The binder, a nanobody, covers a patch of a bacterial HicB family protein where strands, a connecting loop and one side of a helix lie together, mixing hydrophobic and charged side chains.

Target sequence: MSYLKYKGYLGTIEPDLETGELFGKLAFIRDLITYEAETLKALEKAFQESVDGYLESCAELGKSPDQPFKGTFNVRISPELHRKAVLASSNSLNAFVSDAIQEKLMRLGA

Starting nanobody: DVQLVESGGGLVQPGGSLRLSCAASGRTSRLLLMGWFRQAPGKAREFVVAIRTYPGTTDAVSLEGRFTISRDNAKNTVYLQINSLRPEDTAVYYCASNRYWYPDLYGTPQAYRYWGQGTLVTVSS

Predicted structure:
């Protein structure tokens, strides 16, 4: 799934079969912001304008904008892997996990 | 831009019912939230009811059971049905809308960008 990207936000790309246009929304946040256009190039512009408008609206309201990915997430792993990760961490479990994720992403070409 | 026009206000007797309309015109395809507020003389604007619409879903939230909201999909119009009217329901009723939806702010007037001019409902004692 490809996403539009701007100022740390991700946007979806979806066809509207009823109108024949493209539309999308800001992904991975609770607030709902949508955008639409006739072409992919125009959709990218509409997405960027929607992010800018959202941030401006939040500022006017005194509201903190929702952020996708805050760096905190829950996962479940085997007790054996959990024990090994804790024992192998010399500085912090957070740093160990962060390094492991980075290594995995590099191996995938990310 | 978006224009909202309320209609259906007037003088009614206690215990009666009234149906208010709010027609939206202009670029309405991006209006995710439409709602009703009211303001009695000397009081703050009060949330009454709202409806949220986006592809694949339609949700409504009402202050209490005497107030219900519905929509006409073909006309970009929402309706407020007020039943069992009381003198304290006397107020100017405003239609409001926004292009964004904030889950915790649907009852906050400041979260609505577009407003109608209001329609007066008077319930005689």
């Amino acid at each position: 799934m490809s996403y539009l990207k701007y100022k740390g936000y991700l946007g979806t790309i979806e066809p509207d079969l009823e109108t024949g246009e493209l539309f999308g929304k800001l992904a991975f946040i609770r607030d709902l912001i949508t955008y639409e256009a006739e072409t992919l190039k125009a959709l990218e512009k509409a997405f960027q304008e929607s992010v800018d408008g959202y941030l401006e609206s939040c500022a006017e309201l005194g509201k903190s904008p929702d952020q996708p990915f805050k760096g905190t997430f829950n996962v479940r792993i085997s007790p054996e892997l959990h024990r090994k990760a804790v024992l192998a961490s010399s500085n912090s479990l957070n740093a160990f996990v962060s390094d492991a994720i980075q290594e995995k992403l590099m191996r995938l070409g990310a | 831009d978006v224009q909202l026009v309320e209609s259906g206000g007037g003088l009614v007797q206690p215990g009666g019912s009234l149906r208010l309309s709010c027609a939206a015109s202009g670029r309405t395809s991006r209006l995710l939230l439409m709602g009703w507020f009211r303001q009695a003389p000397g009081k703050a604007r009060e949330f009454v009811v709202a409806i949220r619409t986006y592809p694949g879903t339609t949700d409504a939230v009402s202050l209490e059971g005497r107030f219900t909201i519905s929509r006409d999909n073909a006309k970009n119009t929402v309706y407020l049905q007020i039943n069992s009217l009381r003198p304290e329901d006397t107020a100017v009723y405003y239609c409001a809308s926004n292009r964004y939806w904030y889950p915790d702010l649907y009852g906050t007037p400041q979260a609505y960008r577009y407003w109608g001019q209001g329609t007066l409902v008077t319930v005689s004692s």

Numbering is sequential along each chain, with no antibody scheme, and residues are the binder's unless marked as the target's. Every structure and outcome here is a computed prediction, and none comes from an experiment. Each mutant is compared with the parent, the best design so far.

The first mutant combines L32N, T58D and Y102F. In CDR1, L32 rests on target L32 and T34, while T58 in CDR2 has no steady contact. In CDR3, Y102 lies against target D31, Y54, L61 and K63 and hydrogen-bonds to target S57. For this binder, the set is predicted to help binding, and it becomes the parent. N32 hydrogen-bonds to target T34, D58 stays clear, and F102 keeps the packing without the hydroxyl's bond. No single change can be credited.

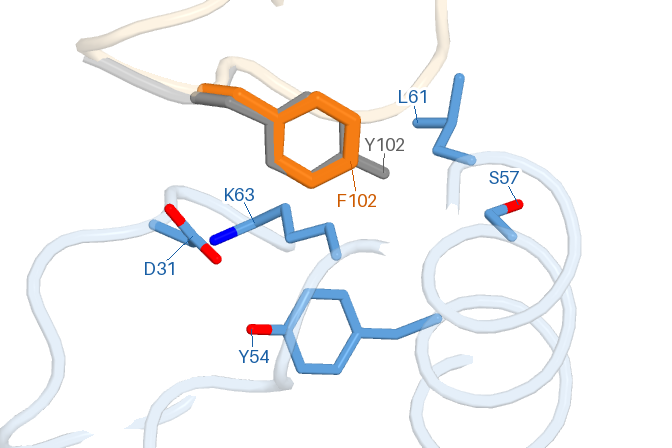
Y102F beside target D31, Y54, S57, L61 and K63, with the old side chain gray, the new one orange and the target's residues blue. Only one of the repeated predictions is pictured each time, with dashes for its possible hydrogen bonds; some don't hold up in repeat predictions, and the text doesn't count them.

Next come R52Q, Y54L and F102I. In CDR2, R52 touches target L32, and Y54 touches target K25, L32 and T34; F102 sits by target Y54 and L61. Were the binder to take these on, the expected result would be a large loss of binding. The mutant has no reliable placement on the target, so its contacts offer no explanation.

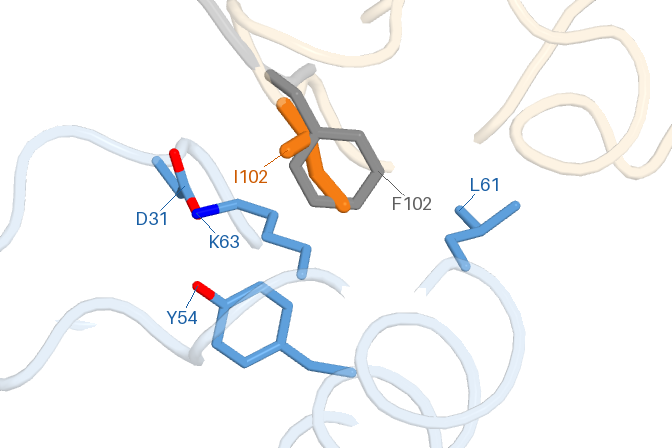
F102I with target D31, Y54, L61 and K63.

Y54D, D104M and R113A replace that CDR2 tyrosine, a CDR3 salt bridge to target R30, and an arginine without steady contacts. This mutant is predicted to underperform the parent. D54 retains only target L32, M104 and A113 hold nothing, and R52 leaves target L32. Lost packing and lost charge pairing may both contribute.

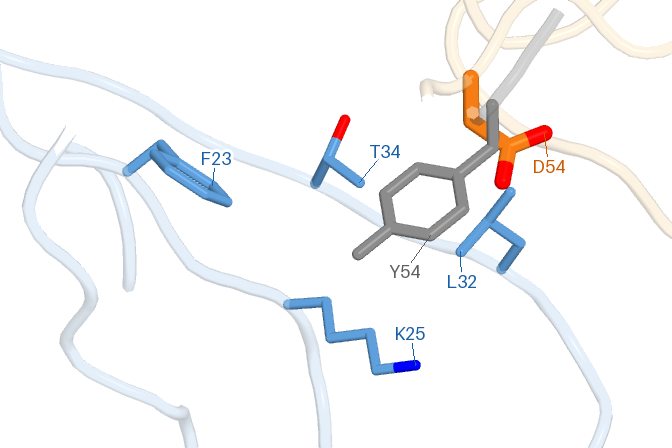
Y54D with target F23, K25, L32 and T34.

Y54W alone enlarges the ring over target K25, L32 and T34. The change is predicted to hinder binding. Tryptophan keeps these neighbors and adds target F23, so the contacts do not explain the loss.

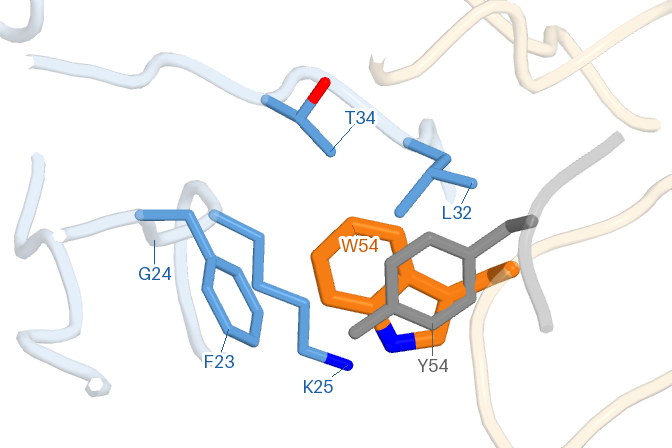
Y54W with target F23, G24, K25, L32 and T34.

W101Y alters a CDR3 residue that leans on target L32 and shares a backbone hydrogen bond with it. Adopting it would bring a predicted improvement in binding, and it is carried forward. The contacts are unchanged; perhaps the smaller ring fits more easily against the target's loop.

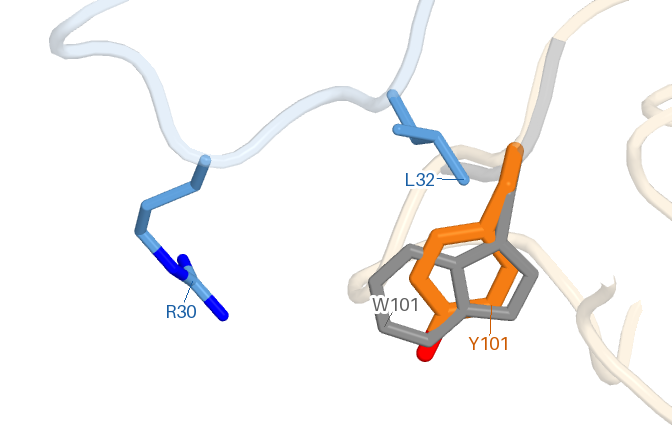
W101Y with target R30 and L32.

F102S removes the ring lying among target D31, Y54, L61 and K63. In the model, this mutant falls far short of the parent. Serine manages only a hydrogen bond to target D31, and the binder shifts, breaking the bond between S29 and target E36. The ring probably anchors CDR3 on the hydrophobic side of the helix.

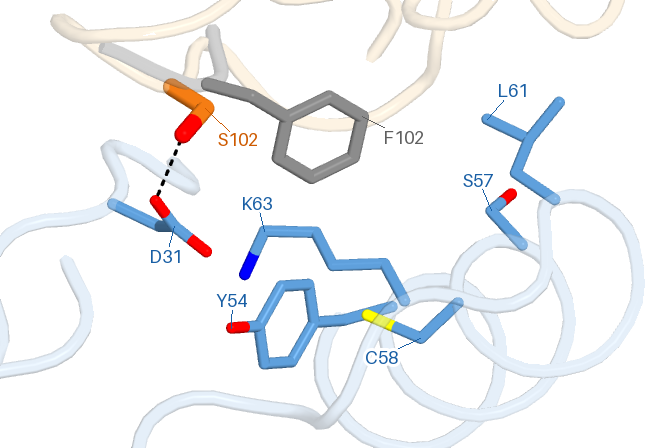
F102S with target D31, Y54, S57, C58, L61 and K63.

Y100F and P103E come together. Y100 covers target I33, G53, Y54 and S57 and hydrogen-bonds to the backbone of target Y54; P103 touches target R30 and D31. The pair is predicted to help binding and makes the new parent. F100 keeps the packing, while E103 lies against target R30 and bonds through its backbone to target D31. N32 gains a bond to the target T34 backbone, and Y101 takes over contact with target D31 from F102. Glutamate may suit the nearby arginine, but neither change is tested alone.

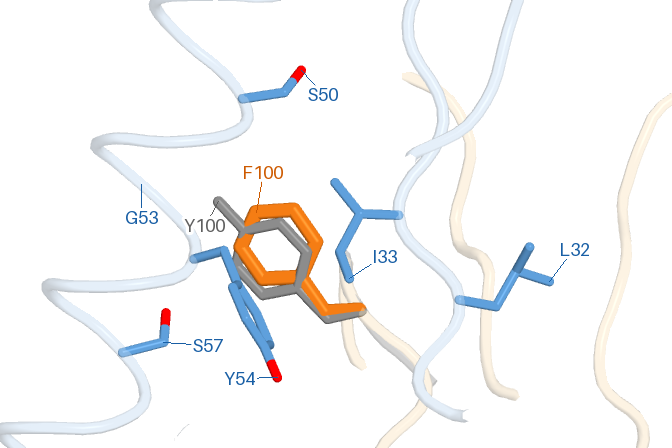
Y100F with target L32, I33, S50, G53, Y54 and S57.

Y54F is paired with Y101A. In this parent, Y54 hydrogen-bonds to target E14 and touches target F23, K25, L32 and T34, while Y101 meets target D31 and L32. With both changes, a loss of binding is expected. F54 loses the hydrogen bond, and A101 keeps only its backbone bond. Either loss could be responsible.

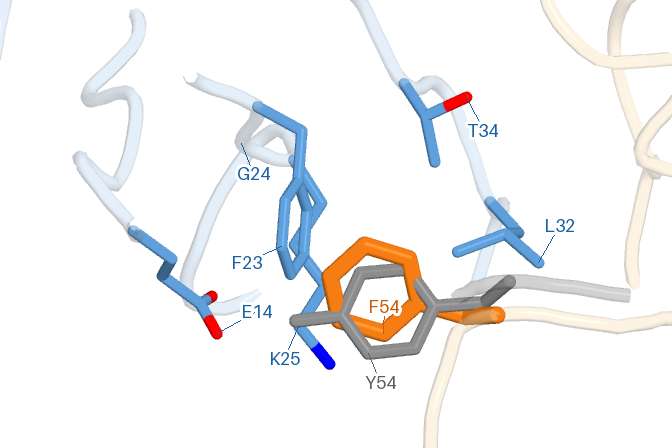
Y54F with target E14, F23, G24, K25, L32 and T34.

Y101I and D104S replace the same ring and an aspartate that now forms a salt bridge with target K63, close to the like charge of target D31. The mutant's predicted binding trails the parent's. I101 holds target L32 but not D31, S104 only grazes target K63, and N32 and Y54 lose hydrogen bonds. Any relief of repulsion apparently fails to cover these losses.

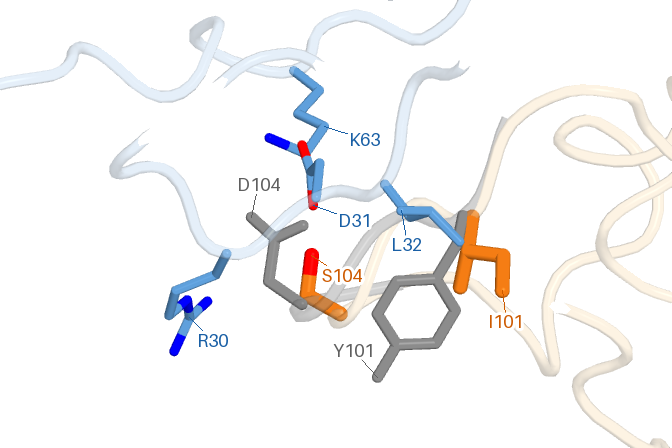
Y101I and D104S with target R30, D31, L32 and K63.

Y54G strips away the side chain that bonds to target E14 and spreads across the strands. The change is computed to be roughly binding-neutral, and the parent stays. Glycine just brushes target L32 and T34, while P55 gains target T34, perhaps compensating. The tyrosine looks dispensable, which casts suspicion on Y101A in the earlier pair.

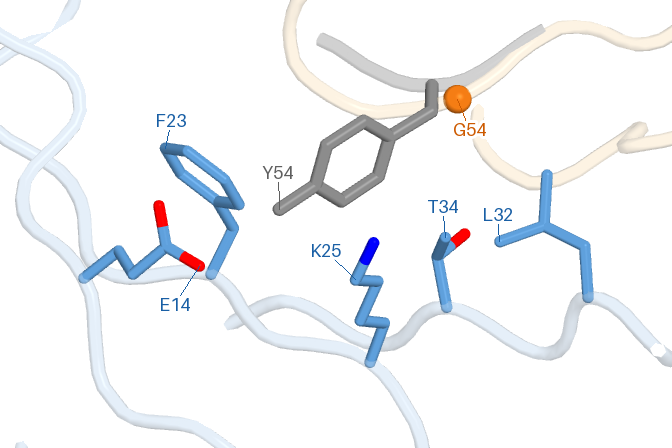
Y54G with target E14, F23, K25, L32 and T34.

R99Q, Y101R and E103Q alter CDR3 at a salt bridge to target E49, the ring on target D31 and L32, and the glutamate beside target R30. Together they would bring a large predicted loss of binding. Q99 has no salt bridge, R101 keeps target L32 but not D31, and Q103 keeps its contacts. The missing charge pair and ring are both plausible causes.

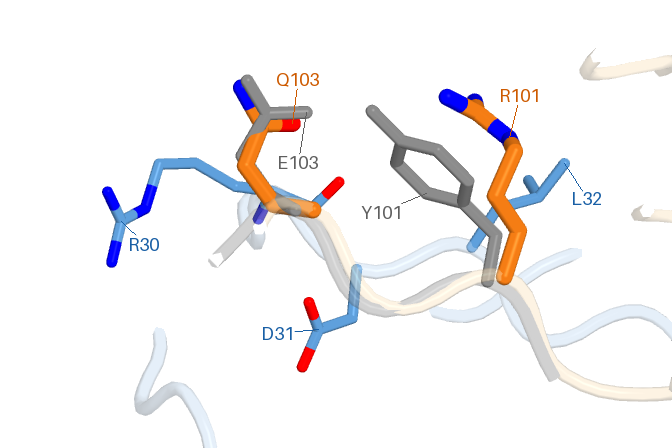
Y101R and E103Q with target R30, D31 and L32.

Y101D alone puts an acid where the ring meets target D31 and L32. This mutant is predicted to underperform the parent by a wide margin. Its contacts with target L32 survive, but target D31 is released and N32 loses its bond to the target T34 backbone. A carboxylate probably sits badly between a leucine and another aspartate.

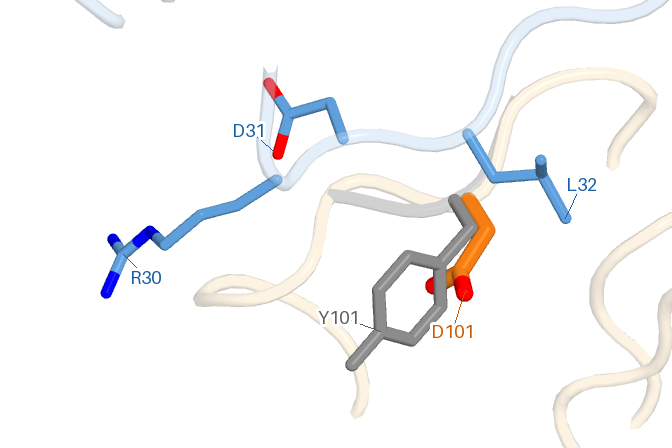
Y101D with target R30, D31 and L32.

N32F and R99K change the asparagine bonded to target T34 and the arginine paired with target E49. They are predicted to hinder binding severely. F32 touches target L32 and T34 without hydrogen bonds, K99 pairs with target E36 instead, and the binder shifts, forming new CDR1 salt bridges while CDR2 loses contacts. Added bulk or the relocated charge pair could drive the move.

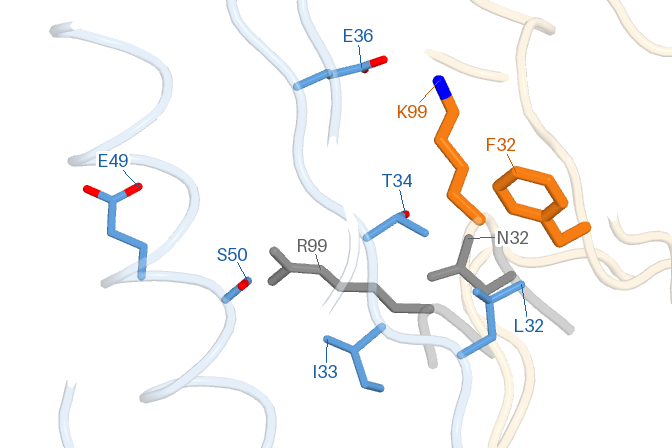
N32F and R99K with target L32, I33, T34, E36, E49 and S50.

F100V and D104N replace the ring over target I33, G53, Y54 and S57 and the partner of target K63. The expected result is a loss of binding. Valine reaches only target I33 and Y54, and asparagine forms no salt bridge. Both thinner cover of the helix and the missing charge may matter.

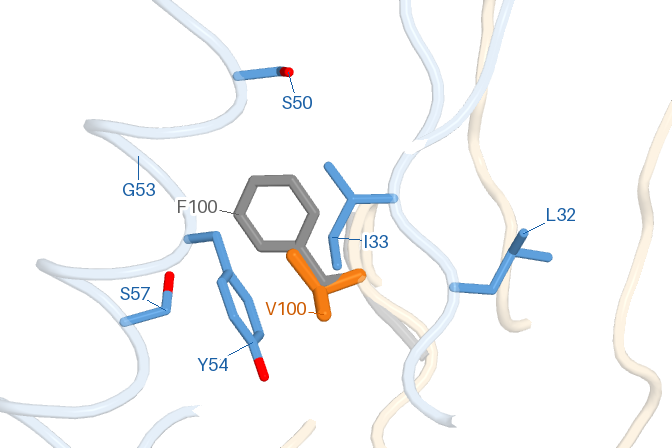
F100V with target L32, I33, S50, G53, Y54 and S57.

N32V alone swaps the residue that touches target L32 and bonds to the side chain and backbone of target T34. The mutant about matches the parent in predicted binding and is not kept. Valine touches both residues without hydrogen bonds, suggesting that a compact side chain is enough.

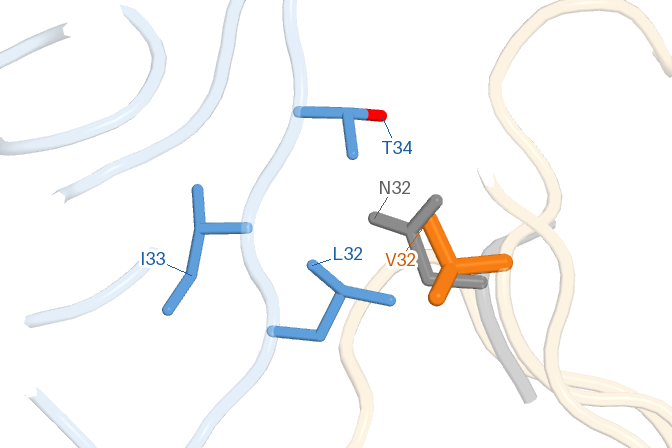
N32V with target L32, I33 and T34.

Y54W, F100A and F102H change the rings on the target's strands, on target I33 and the helix, and on target Y54, L61 and K63. The set is predicted to hinder binding greatly. W54 adds target G24 but loses target E14, A100 scarcely reaches the target, and H102 hydrogen-bonds to target S57 and K63. These polar contacts seem a poor exchange for hydrophobic cover, though Y54W also did worse alone.

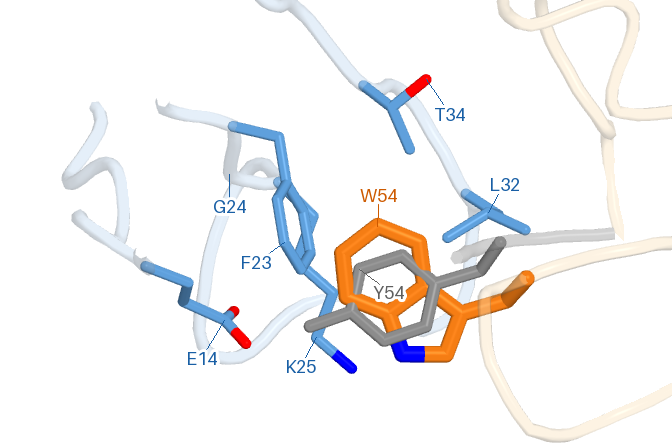
Y54W with target E14, F23, G24, K25, L32 and T34.

P55G, R99L and R113K replace a proline on target F23, the partner of target E49, and an arginine that skims target E60. Taking them on would mean weaker predicted binding. G55 and L99 make only glancing contact, and K113 none that lasts. Losing the salt bridge or the proline's packing could account for it.

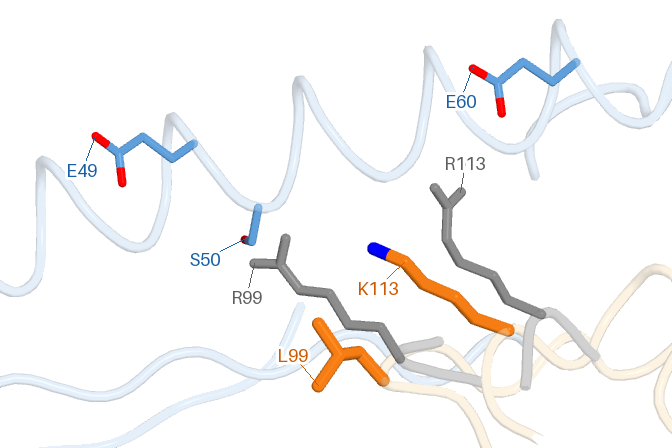
R99L and R113K with target E49, S50 and E60.

The best design is therefore the parent carrying L32N, T58D, Y100F, W101Y, Y102F and P103E. It is predicted to bind far better than the start, with a confidently modelled interface.

Final nanobody: DVQLVESGGGLVQPGGSLRLSCAASGRTSRLNLMGWFRQAPGKAREFVVAIRTYPGTDDAVSLEGRFTISRDNAKNTVYLQINSLRPEDTAVYYCASNRFYFEDLYGTPQAYRYWGQGTLVTVSS

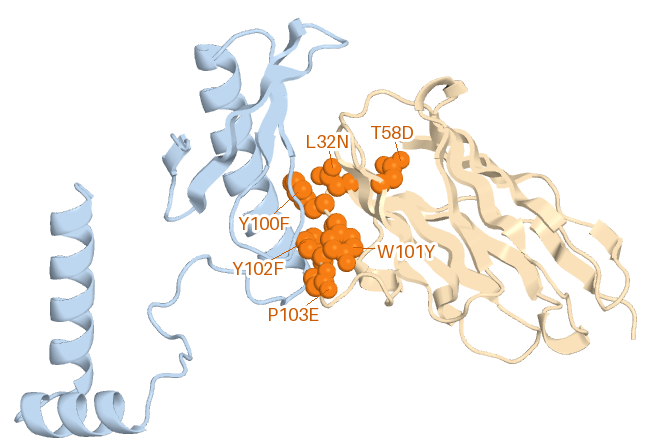
The final complex, with the target pale blue, the binder pale orange and side chains that differ from the start as orange spheres.

The predictions favor an aromatic run in CDR3: phenylalanine at 100 over target I33 and the helix, tyrosine at 101 with its backbone bonded to target L32, and phenylalanine at 102 against target Y54, L61 and K63. Around it they favor R99 paired with target E49, E103 beside target R30 and D104 paired with target K63, although these residues, like F100, were varied only alongside others. R30 in CDR1 adds a salt bridge to target E36. Position 32 accepts a compact side chain, asparagine or valine, and position 54 does about as well with glycine as with tyrosine. The clearest things to avoid are serine at 102, aspartate at 101 and tryptophan at 54, and the combined changes also argue against shrinking F100 or giving up the CDR3 salt bridges.